The target was UPF0250 protein BUCNMO_368 from Enterobacterales.

Target sequence: MEKKLKSMLTFPCSFTYKIIGTANPELVDNIIKVIQLQIPGDYTPQIKSSNKGNYISISVTIHANNLFQIKNLYYELSKINMVKIIF

Starting nanobody, numbered sequentially along the chain: DVQLVESGGGLVNPGGSLRLSCAASGRTDRIKVMGWFRQAPGKEREFVVAIDRLGKTLDAVSLEGRFTISRDNAKNTVYLQINSLRPEDTAVYYCASIVSYDVDLVLEPSDYDYWGQGTLVTVSS

Here is the predicted structure of the unmutated complex.
């Protein structure tokens, strides 16, 4: 699974962001809002909680037309205070 | 294909400070997250702090902000600043990296693909 994405950034492509943030009910909504502003679409985020419940992991897949969209969205997602790590 | 080498460990007095370094080499372009773990005698390896490619960080809540990670991209090196050292901070400190795309968290040793050999920090009692 991991090997398919690392050498295959041929556009357009599907790209998955994996984000760790505070366990706050609004985090997922804020992430989706940021993504929608850049790349409108239907998004079904996958959410996992940490063992201690302090953090959640969110996976969201986008359809990117170019590398700039991927890089710009990394930057915009990093501005969300509740976001701690973006893969 | 990523190699990590820690340095900076040693003997330090309580209340002191220490900065550890982790130099990365090899396929460093694949690194998504760098992290620090520690293992005290008789204990399991525990998460300390992690940093992503954008400089965002996540630290262990139990350590109450005494541990700060930073990065020098030009040197492919991350640092761990340890402040207000206590005897319970005595441990082997490990640098680790995540390159895999199918990892969902950063809090467990099993989330990390590559590990350094560790550097010992001893806080005198």
């Amino acid at each position: 699974m991991e090997k398919k994405l690392k050498s295959m950034l041929t556009f357009p492509c599907s790209f998955t962001y994996k984000i760790i943030g505070t366990a706050n009910p609004e985090l997922v909504d804020n992430i989706i809002k940021v993504i929608q502003l850049q790349i409108p679409g239907d998004y079904t985020p996958q959410i996992k909680s940490s063992n201690k419940g302090n953090y959640i992991s969110i996976s969201v897949t986008i359809h990117a037309n170019n590398l700039f969209q991927i890089k710009n969205l990394y930057y915009e997602l990093s501005k969300i205070n509740m976001v701690k790590i973006i893969f | 294909d990523v190699q990590l080498v820690e340095s900076g460990g040693g003997l330090v007095n309580p209340g002191g400070s220490l900065r550890l370094s982790c130099a990365a080499s090899g396929r460093t372009d694949r690194i998504k997250v760098m992290g620090w773990f520690r293992q005290a005698p008789g204990k399991e390896r525990e998460f300390v702090v992690a940093i992503d490619r954008l400089g965002k960080t996540l630290d262990a809540v139990s350590l109450e902000g005494r541990f700060t990670i930073s990065r020098d991209n030009a040197k492919n090196t991350v640092y761990l600043q340890i402040n207000s050292l206590r005897p319970e901070d005595t441990a082997v400190y490990y640098c680790a990296s995540i390159v895999s795309y199918d990892v969902d968290l950063v809090l467990e040793p099993s989330d990390y693909d590559y590990w350094g050999q560790g550097t010992l920090v001893t806080v005198s009692s």

All structures and binding effects described here were predicted by a model, and none was measured in an experiment.

## Mutant 1: Arg53 and Ile98

Glutamine in place of Arg53 in CDR2, together with valine in place of Ile98 in CDR3, was predicted to be beneficial. Arg53 had grazed the target's Tyr74 and Phe87, and Ile98 had rested against Phe87. Neither replacement kept a steady contact, but the binder's Val103 gained a backbone hydrogen bond to target Lys18. That bond may explain the gain, though neither substitution could be credited alone. Both entered the baseline.

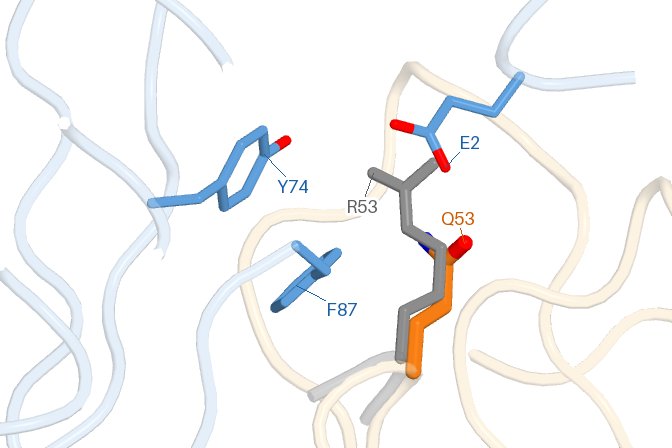
Glutamine (orange) in place of Arg53 (gray), with target Glu2, Tyr74 and Phe87 in blue. Each close-up shows one of several predicted models, with close polar atoms joined by dashes; the text follows the consensus of the predictions, so the two can differ.

## Mutant 2: Val33

Tyrosine in place of Val33 in CDR1 scored far below the baseline. Valine had packed against target Phe87, and with tyrosine the model could not place the binder reliably. The large ring probably did not fit the space.

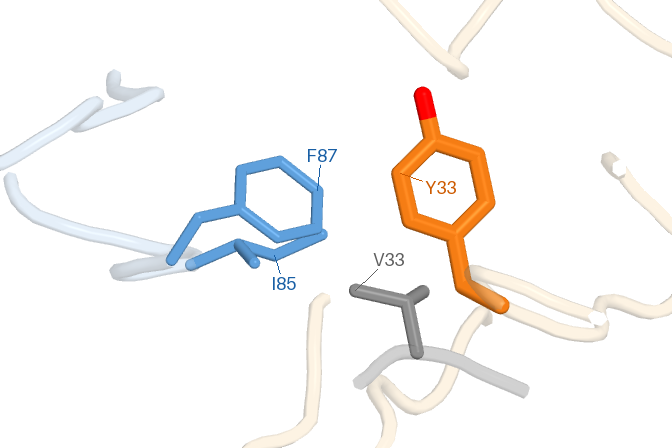
Tyrosine in place of Val33, beside target Ile85 and Phe87.

## Mutant 3: Thr57

With valine in place of Thr57 in CDR2, computed binding went down. Both residues only brushed target Lys84 and Ile85, so the contacts did not explain the drop. The two side chains are similar in shape, which suggests that threonine's hydroxyl mattered.

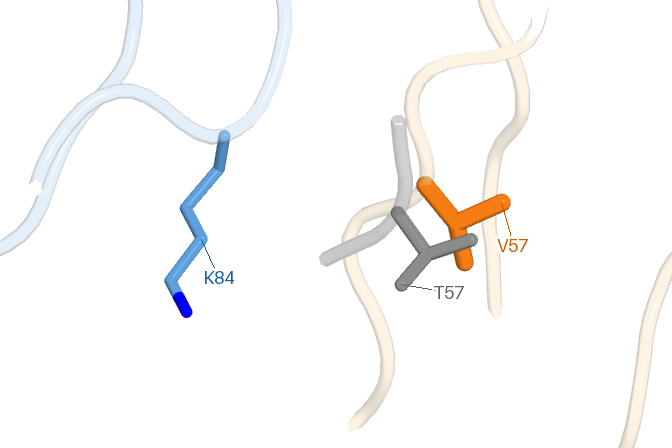
Valine in place of Thr57, near target Lys84.

## Mutant 4: Arg30

Valine in place of Arg30 in CDR1 was predicted to be neutral and was not kept. Arginine had no lasting contact and valine just reached target Lys4, consistent with a position at the edge of the interface.

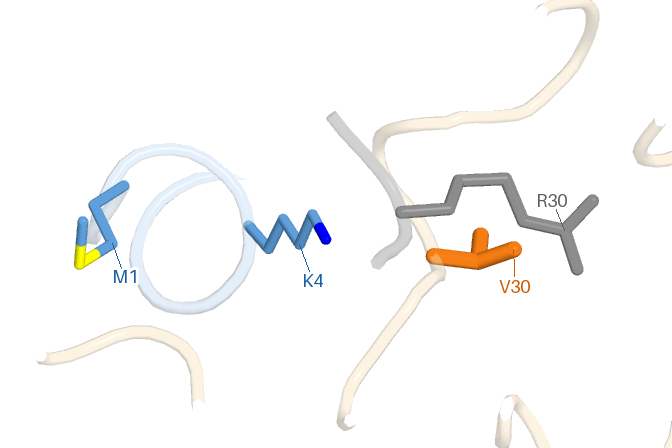
Valine in place of Arg30, with target Met1 and Lys4.

## Mutant 5: Leu58

Aspartate in place of Leu58 in CDR2 was expected to reduce affinity sharply. Leucine had lain against target Tyr55, Lys84 and Ile85, whereas the mutant had no dependable binding mode. Burying a carboxylate against this largely hydrocarbon surface was probably too costly, even with a lysine nearby.

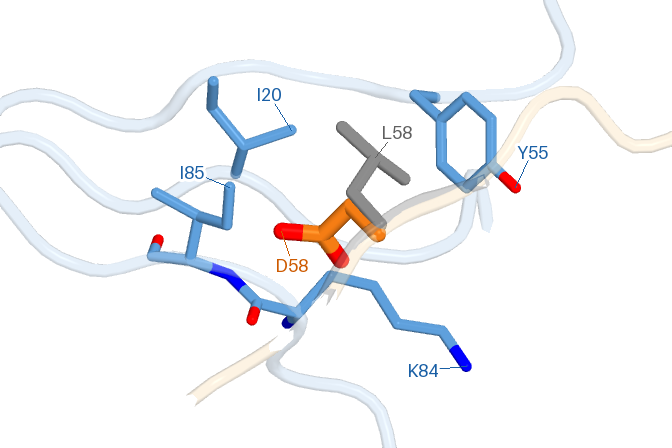
Aspartate in place of Leu58, overlaid on the earlier pose with target Ile20, Tyr55, Lys84 and Ile85.

## Mutant 6: Thr57

Asparagine in place of Thr57 scored about level with the baseline, so threonine stayed. Glancing contacts with target Lys84 and Ile85 gave way to a backbone-to-backbone hydrogen bond with Lys84. A new hydrogen bond need not be a net gain, since both partners must give up bonds to water.

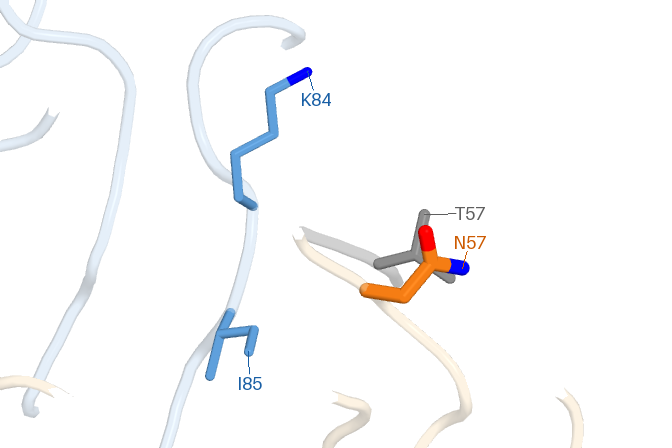
Asparagine in place of Thr57, beside target Lys84 and Ile85.

## Mutant 7: Val33 and Lys56

Phenylalanine in place of Val33, plus leucine in place of Lys56 in CDR2, sent computed binding far down. Val33 had met target Phe87, while Lys56 had packed against target Ser78, Val83 and Lys84 and hydrogen-bonded to the backbone of the first two. No convincing complex emerged. Added bulk at 33, the lost amino group at 56, or both could have been responsible.

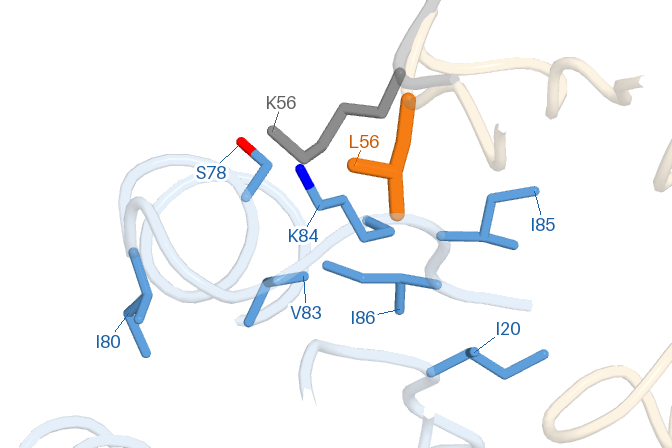
Leucine in place of Lys56, overlaid on the earlier pose near target Ser78, Val83 and Lys84.

## Mutant 8: Tyr101

Proline in place of Tyr101 in CDR3 was expected to enhance affinity and joined the baseline. Both residues made a backbone hydrogen bond to target Lys18, so the contacts offered no explanation. Proline restricts backbone motion and may have held the loop nearer its bound shape.

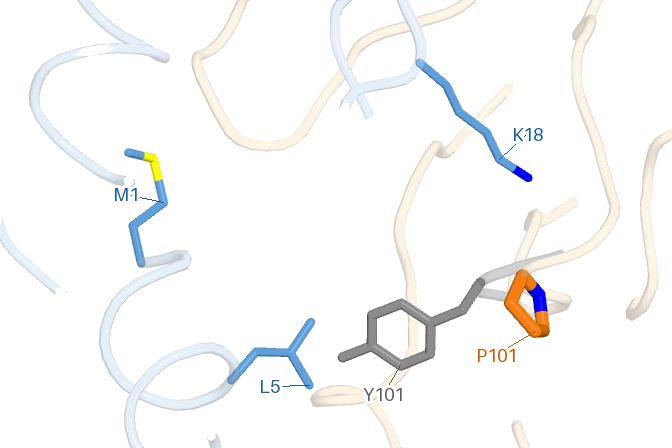
Proline in place of Tyr101, with target Met1, Leu5 and Lys18.

## Mutant 9: Ala50 and Leu54

Two CDR2 substitutions, aspartate in place of Ala50 and phenylalanine in place of Leu54, were together predicted to be strongly deleterious. Ala50 had lightly touched target Ile85, and Leu54 had leaned on target Met1 and Tyr74. The mutant's placement was uncertain. A charge beside Ile85 and an oversized ring were both plausible causes.

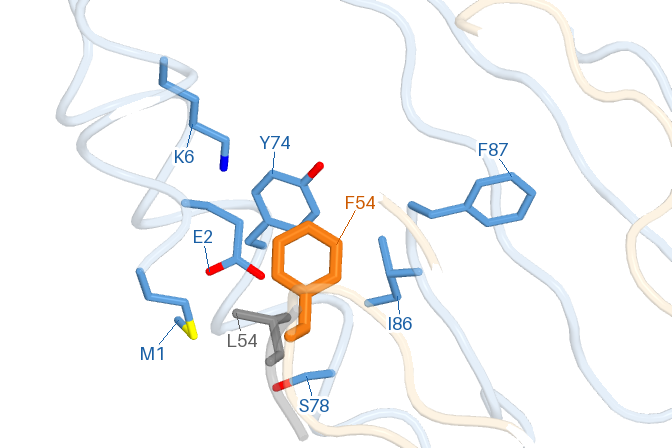
Phenylalanine in place of Leu54, overlaid on the earlier pose near target Met1, Tyr74 and Ser78.

## Mutant 10: Asp104

Glycine in place of Asp104 in CDR3 scored far below the baseline. Aspartate had formed salt bridges with target Lys18 and Lys48 and a backbone hydrogen bond to Ser57. Glycine merely skimmed target Ile20, Ser57 and Phe87. New contacts, from binder Asp29 to target Lys4 and binder Leu105 to target Ile56, apparently could not replace the charge pairing.

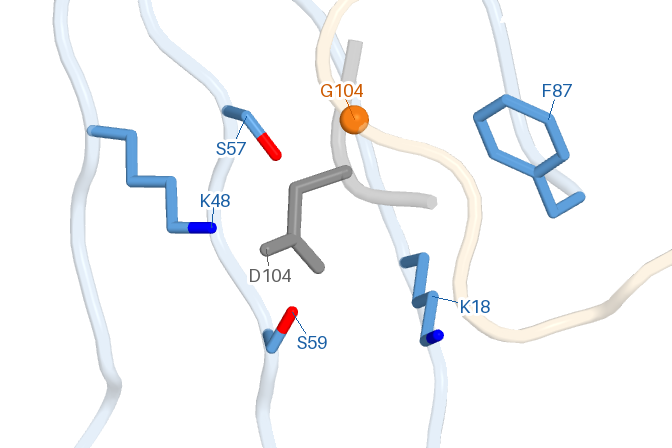
Glycine in place of Asp104, with target Lys18, Lys48 and Ser57.

## Mutant 11: Lys56

With aspartate in place of Lys56, computed binding fell steeply. Lysine had stretched along target Ser78, Val83 and Lys84, bonding to the Ser78 backbone, and the model found no trustworthy arrangement for the mutant. Aspartate is short and its carboxylate cannot donate a hydrogen bond, which likely made it a poor substitute.

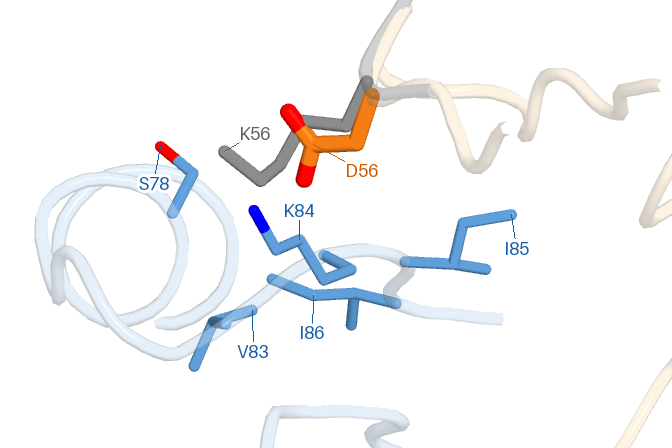
Aspartate in place of Lys56, overlaid on the earlier pose with target Ser78, Val83 and Lys84.

## Mutant 12: Val33

Phenylalanine in place of Val33, this time alone, was predicted to be highly deleterious. The ring reached target Ile85 as well as Phe87, and new contacts appeared elsewhere, including a salt bridge from binder Glu46 to target Lys52. However, binder Asp52 lost its packing against target Ile85 and its hydrogen bond to the Ile86 backbone, and binder Lys32 left Phe87. The extra bulk seemed to shift the interface, echoing the trouble with tyrosine.

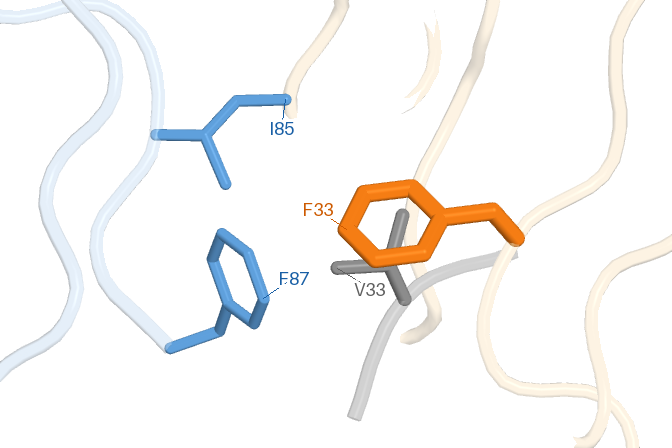
Phenylalanine in place of Val33, beside target Ile85 and Phe87.

## Mutant 13: Pro101 and Val106

Tyrosine in place of Pro101 and phenylalanine in place of Val106, both in CDR3, were expected to reduce affinity greatly. Pro101 had bonded through its backbone to target Lys18, and Val106 had nestled against target Ile20 and Phe87. The mutant could not be positioned with confidence. Since earlier baselines had accommodated Tyr101, crowding at 106 was the likelier cause.

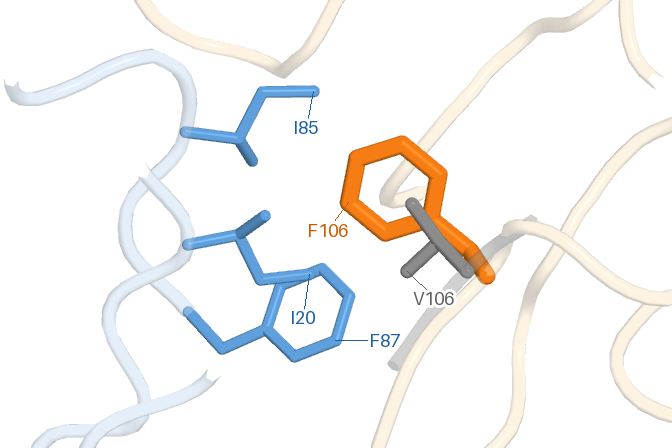
Phenylalanine in place of Val106, with target Ile20, Ile85 and Phe87.

## Mutant 14: Leu107

Isoleucine in place of Leu107 in CDR3 scored below the baseline. Leucine had packed against target Tyr55, while isoleucine only grazed Ser50. Moving the branch closer to the backbone probably spoiled the fit against the aromatic ring.

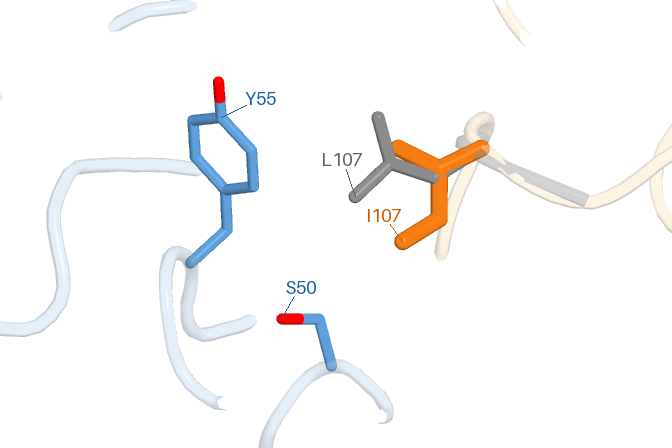
Isoleucine in place of Leu107, near target Ser50 and Tyr55.

## Mutant 15: Leu105

With phenylalanine in place of Leu105 in CDR3, computed binding went up, and the substitution was carried forward. The ring kept leucine's contacts with target Ile20 and Ser57 and added Lys48, Ser49, Ser50, Tyr55 and Ile56. A broad, flat side chain appeared to suit this patch of strands, outweighing the lost contacts of binder Lys32 with target Phe87 and binder Glu108 with target Asn51.

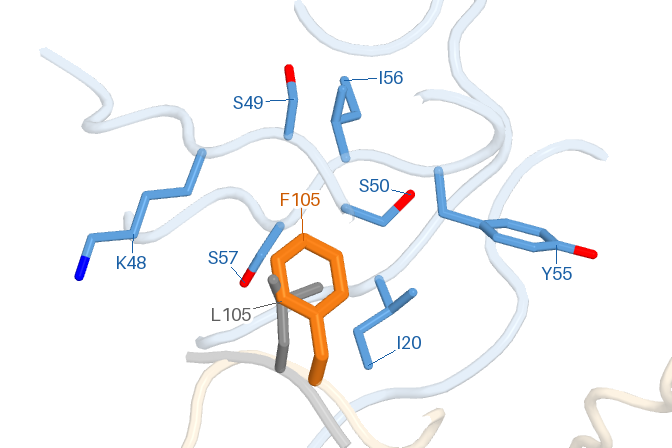
Phenylalanine in place of Leu105, among target Ile20, Lys48, Ser50, Tyr55 and Ser57.

## Mutant 16: Leu54

Tyrosine in place of Leu54 was predicted to be severely deleterious. It lay against target Tyr74 as leucine had, and binder Lys32 regained target Phe87, so the contacts left the loss unexplained. Both mutants with a ring at 54 fared badly, hinting that a smaller aliphatic side chain fit better.

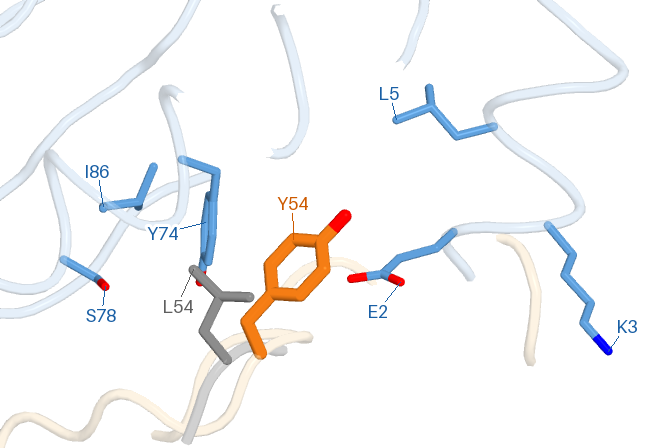
Tyrosine in place of Leu54, with target Tyr74, Ser78 and Ile86.

## Mutant 17: Thr28

Isoleucine in place of Thr28 in CDR1 was expected to reduce affinity. Neither residue touched the target consistently, so any effect was presumably indirect, perhaps through the shape of the loop.

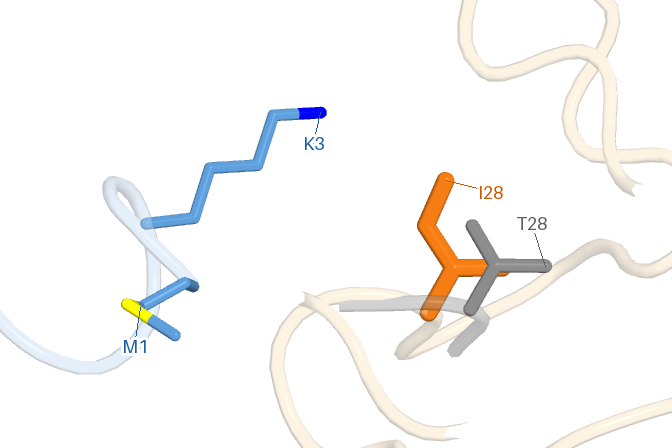
Isoleucine in place of Thr28, with target Met1 and Lys3.

## Mutant 18: Thr57

Proline in place of Thr57 scored far below the baseline. The faint contacts with target Lys84 and Ile85 vanished, binder Leu54 came away from target Tyr74, and binder Lys56 lost its hydrogen bond to target Ser78. Proline's constrained backbone probably distorted CDR2 and displaced these neighbors.

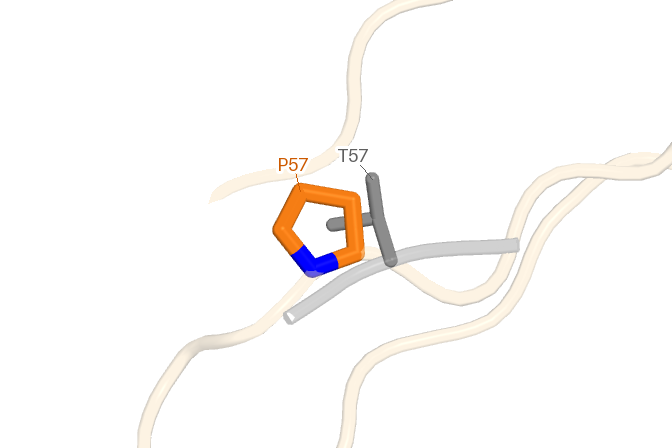
Proline in place of Thr57, with the old binder overlaid on the new pose and no target residue close enough to draw.

## Mutant 19: Lys56

Asparagine in place of Lys56 lowered computed binding. Lysine's packing and its hydrogen bonds to the backbone of target Ser78 and Val83 gave way to light touches on Ser78, Lys84, Ile85 and Ile86, although binder Lys32 regained target Phe87. Asparagine can donate hydrogen bonds, but it probably lacked the necessary reach or charge.

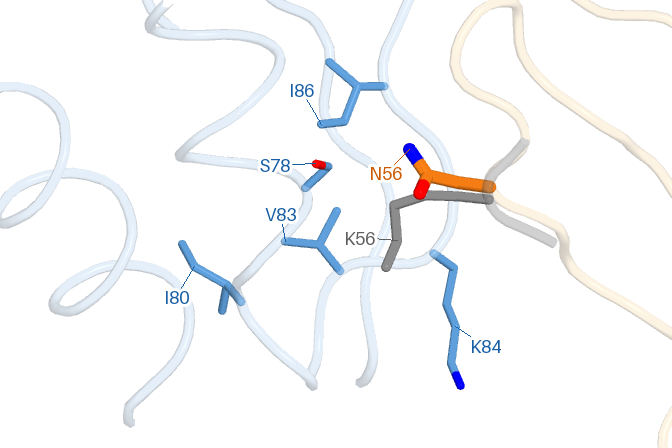
Asparagine in place of Lys56, near target Ser78, Val83, Lys84 and Ile86.

## What the predictions favored

The best design was mutant 15, which scored far above the starting nanobody. It carried glutamine in place of Arg53, valine in place of Ile98, proline in place of Tyr101 and phenylalanine in place of Leu105, and its interface was modelled with confidence.

Final sequence: DVQLVESGGGLVNPGGSLRLSCAASGRTDRIKVMGWFRQAPGKEREFVVAIDQLGKTLDAVSLEGRFTISRDNAKNTVYLQINSLRPEDTAVYYCASVVSPDVDFVLEPSDYDYWGQGTLVTVSS

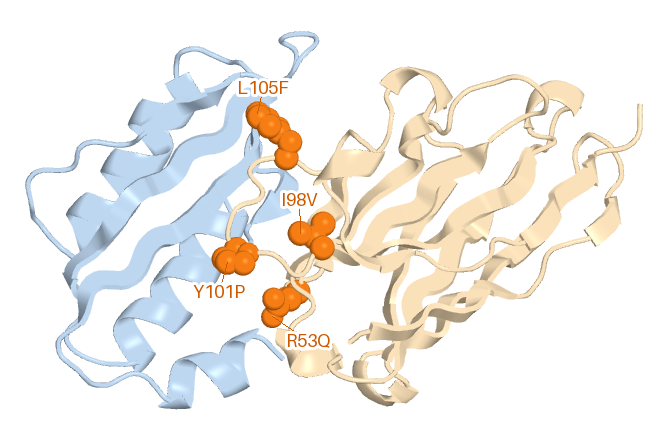
The final complex, with the target in pale blue, the binder in pale orange and the substituted side chains as orange spheres.

In CDR3, the predictions favored aspartate at 104 to pair with target Lys18 and Lys48, phenylalanine at 105 to cover the neighboring strands, and leucine at 107 against target Tyr55. Binder Pro101 and Val103 held target Lys18 through backbone hydrogen bonds. Around target Phe87, the preferred design used compact valines at 33, 103 and 106.

In CDR2, the model preferred leucines at 54 and 58, against target Tyr74 and the Tyr55 and Ile85 patch respectively. Binder Asp52 and a long, positive lysine at 56 supplied hydrogen bonds to the target's backbone, while position 57 did best with a small polar residue.

The changes to avoid, by these predictions, were aromatic rings at 33, 54 and probably 106, negative charge at 56 or 58, proline at 57, and removal of the acidic side chain at 104.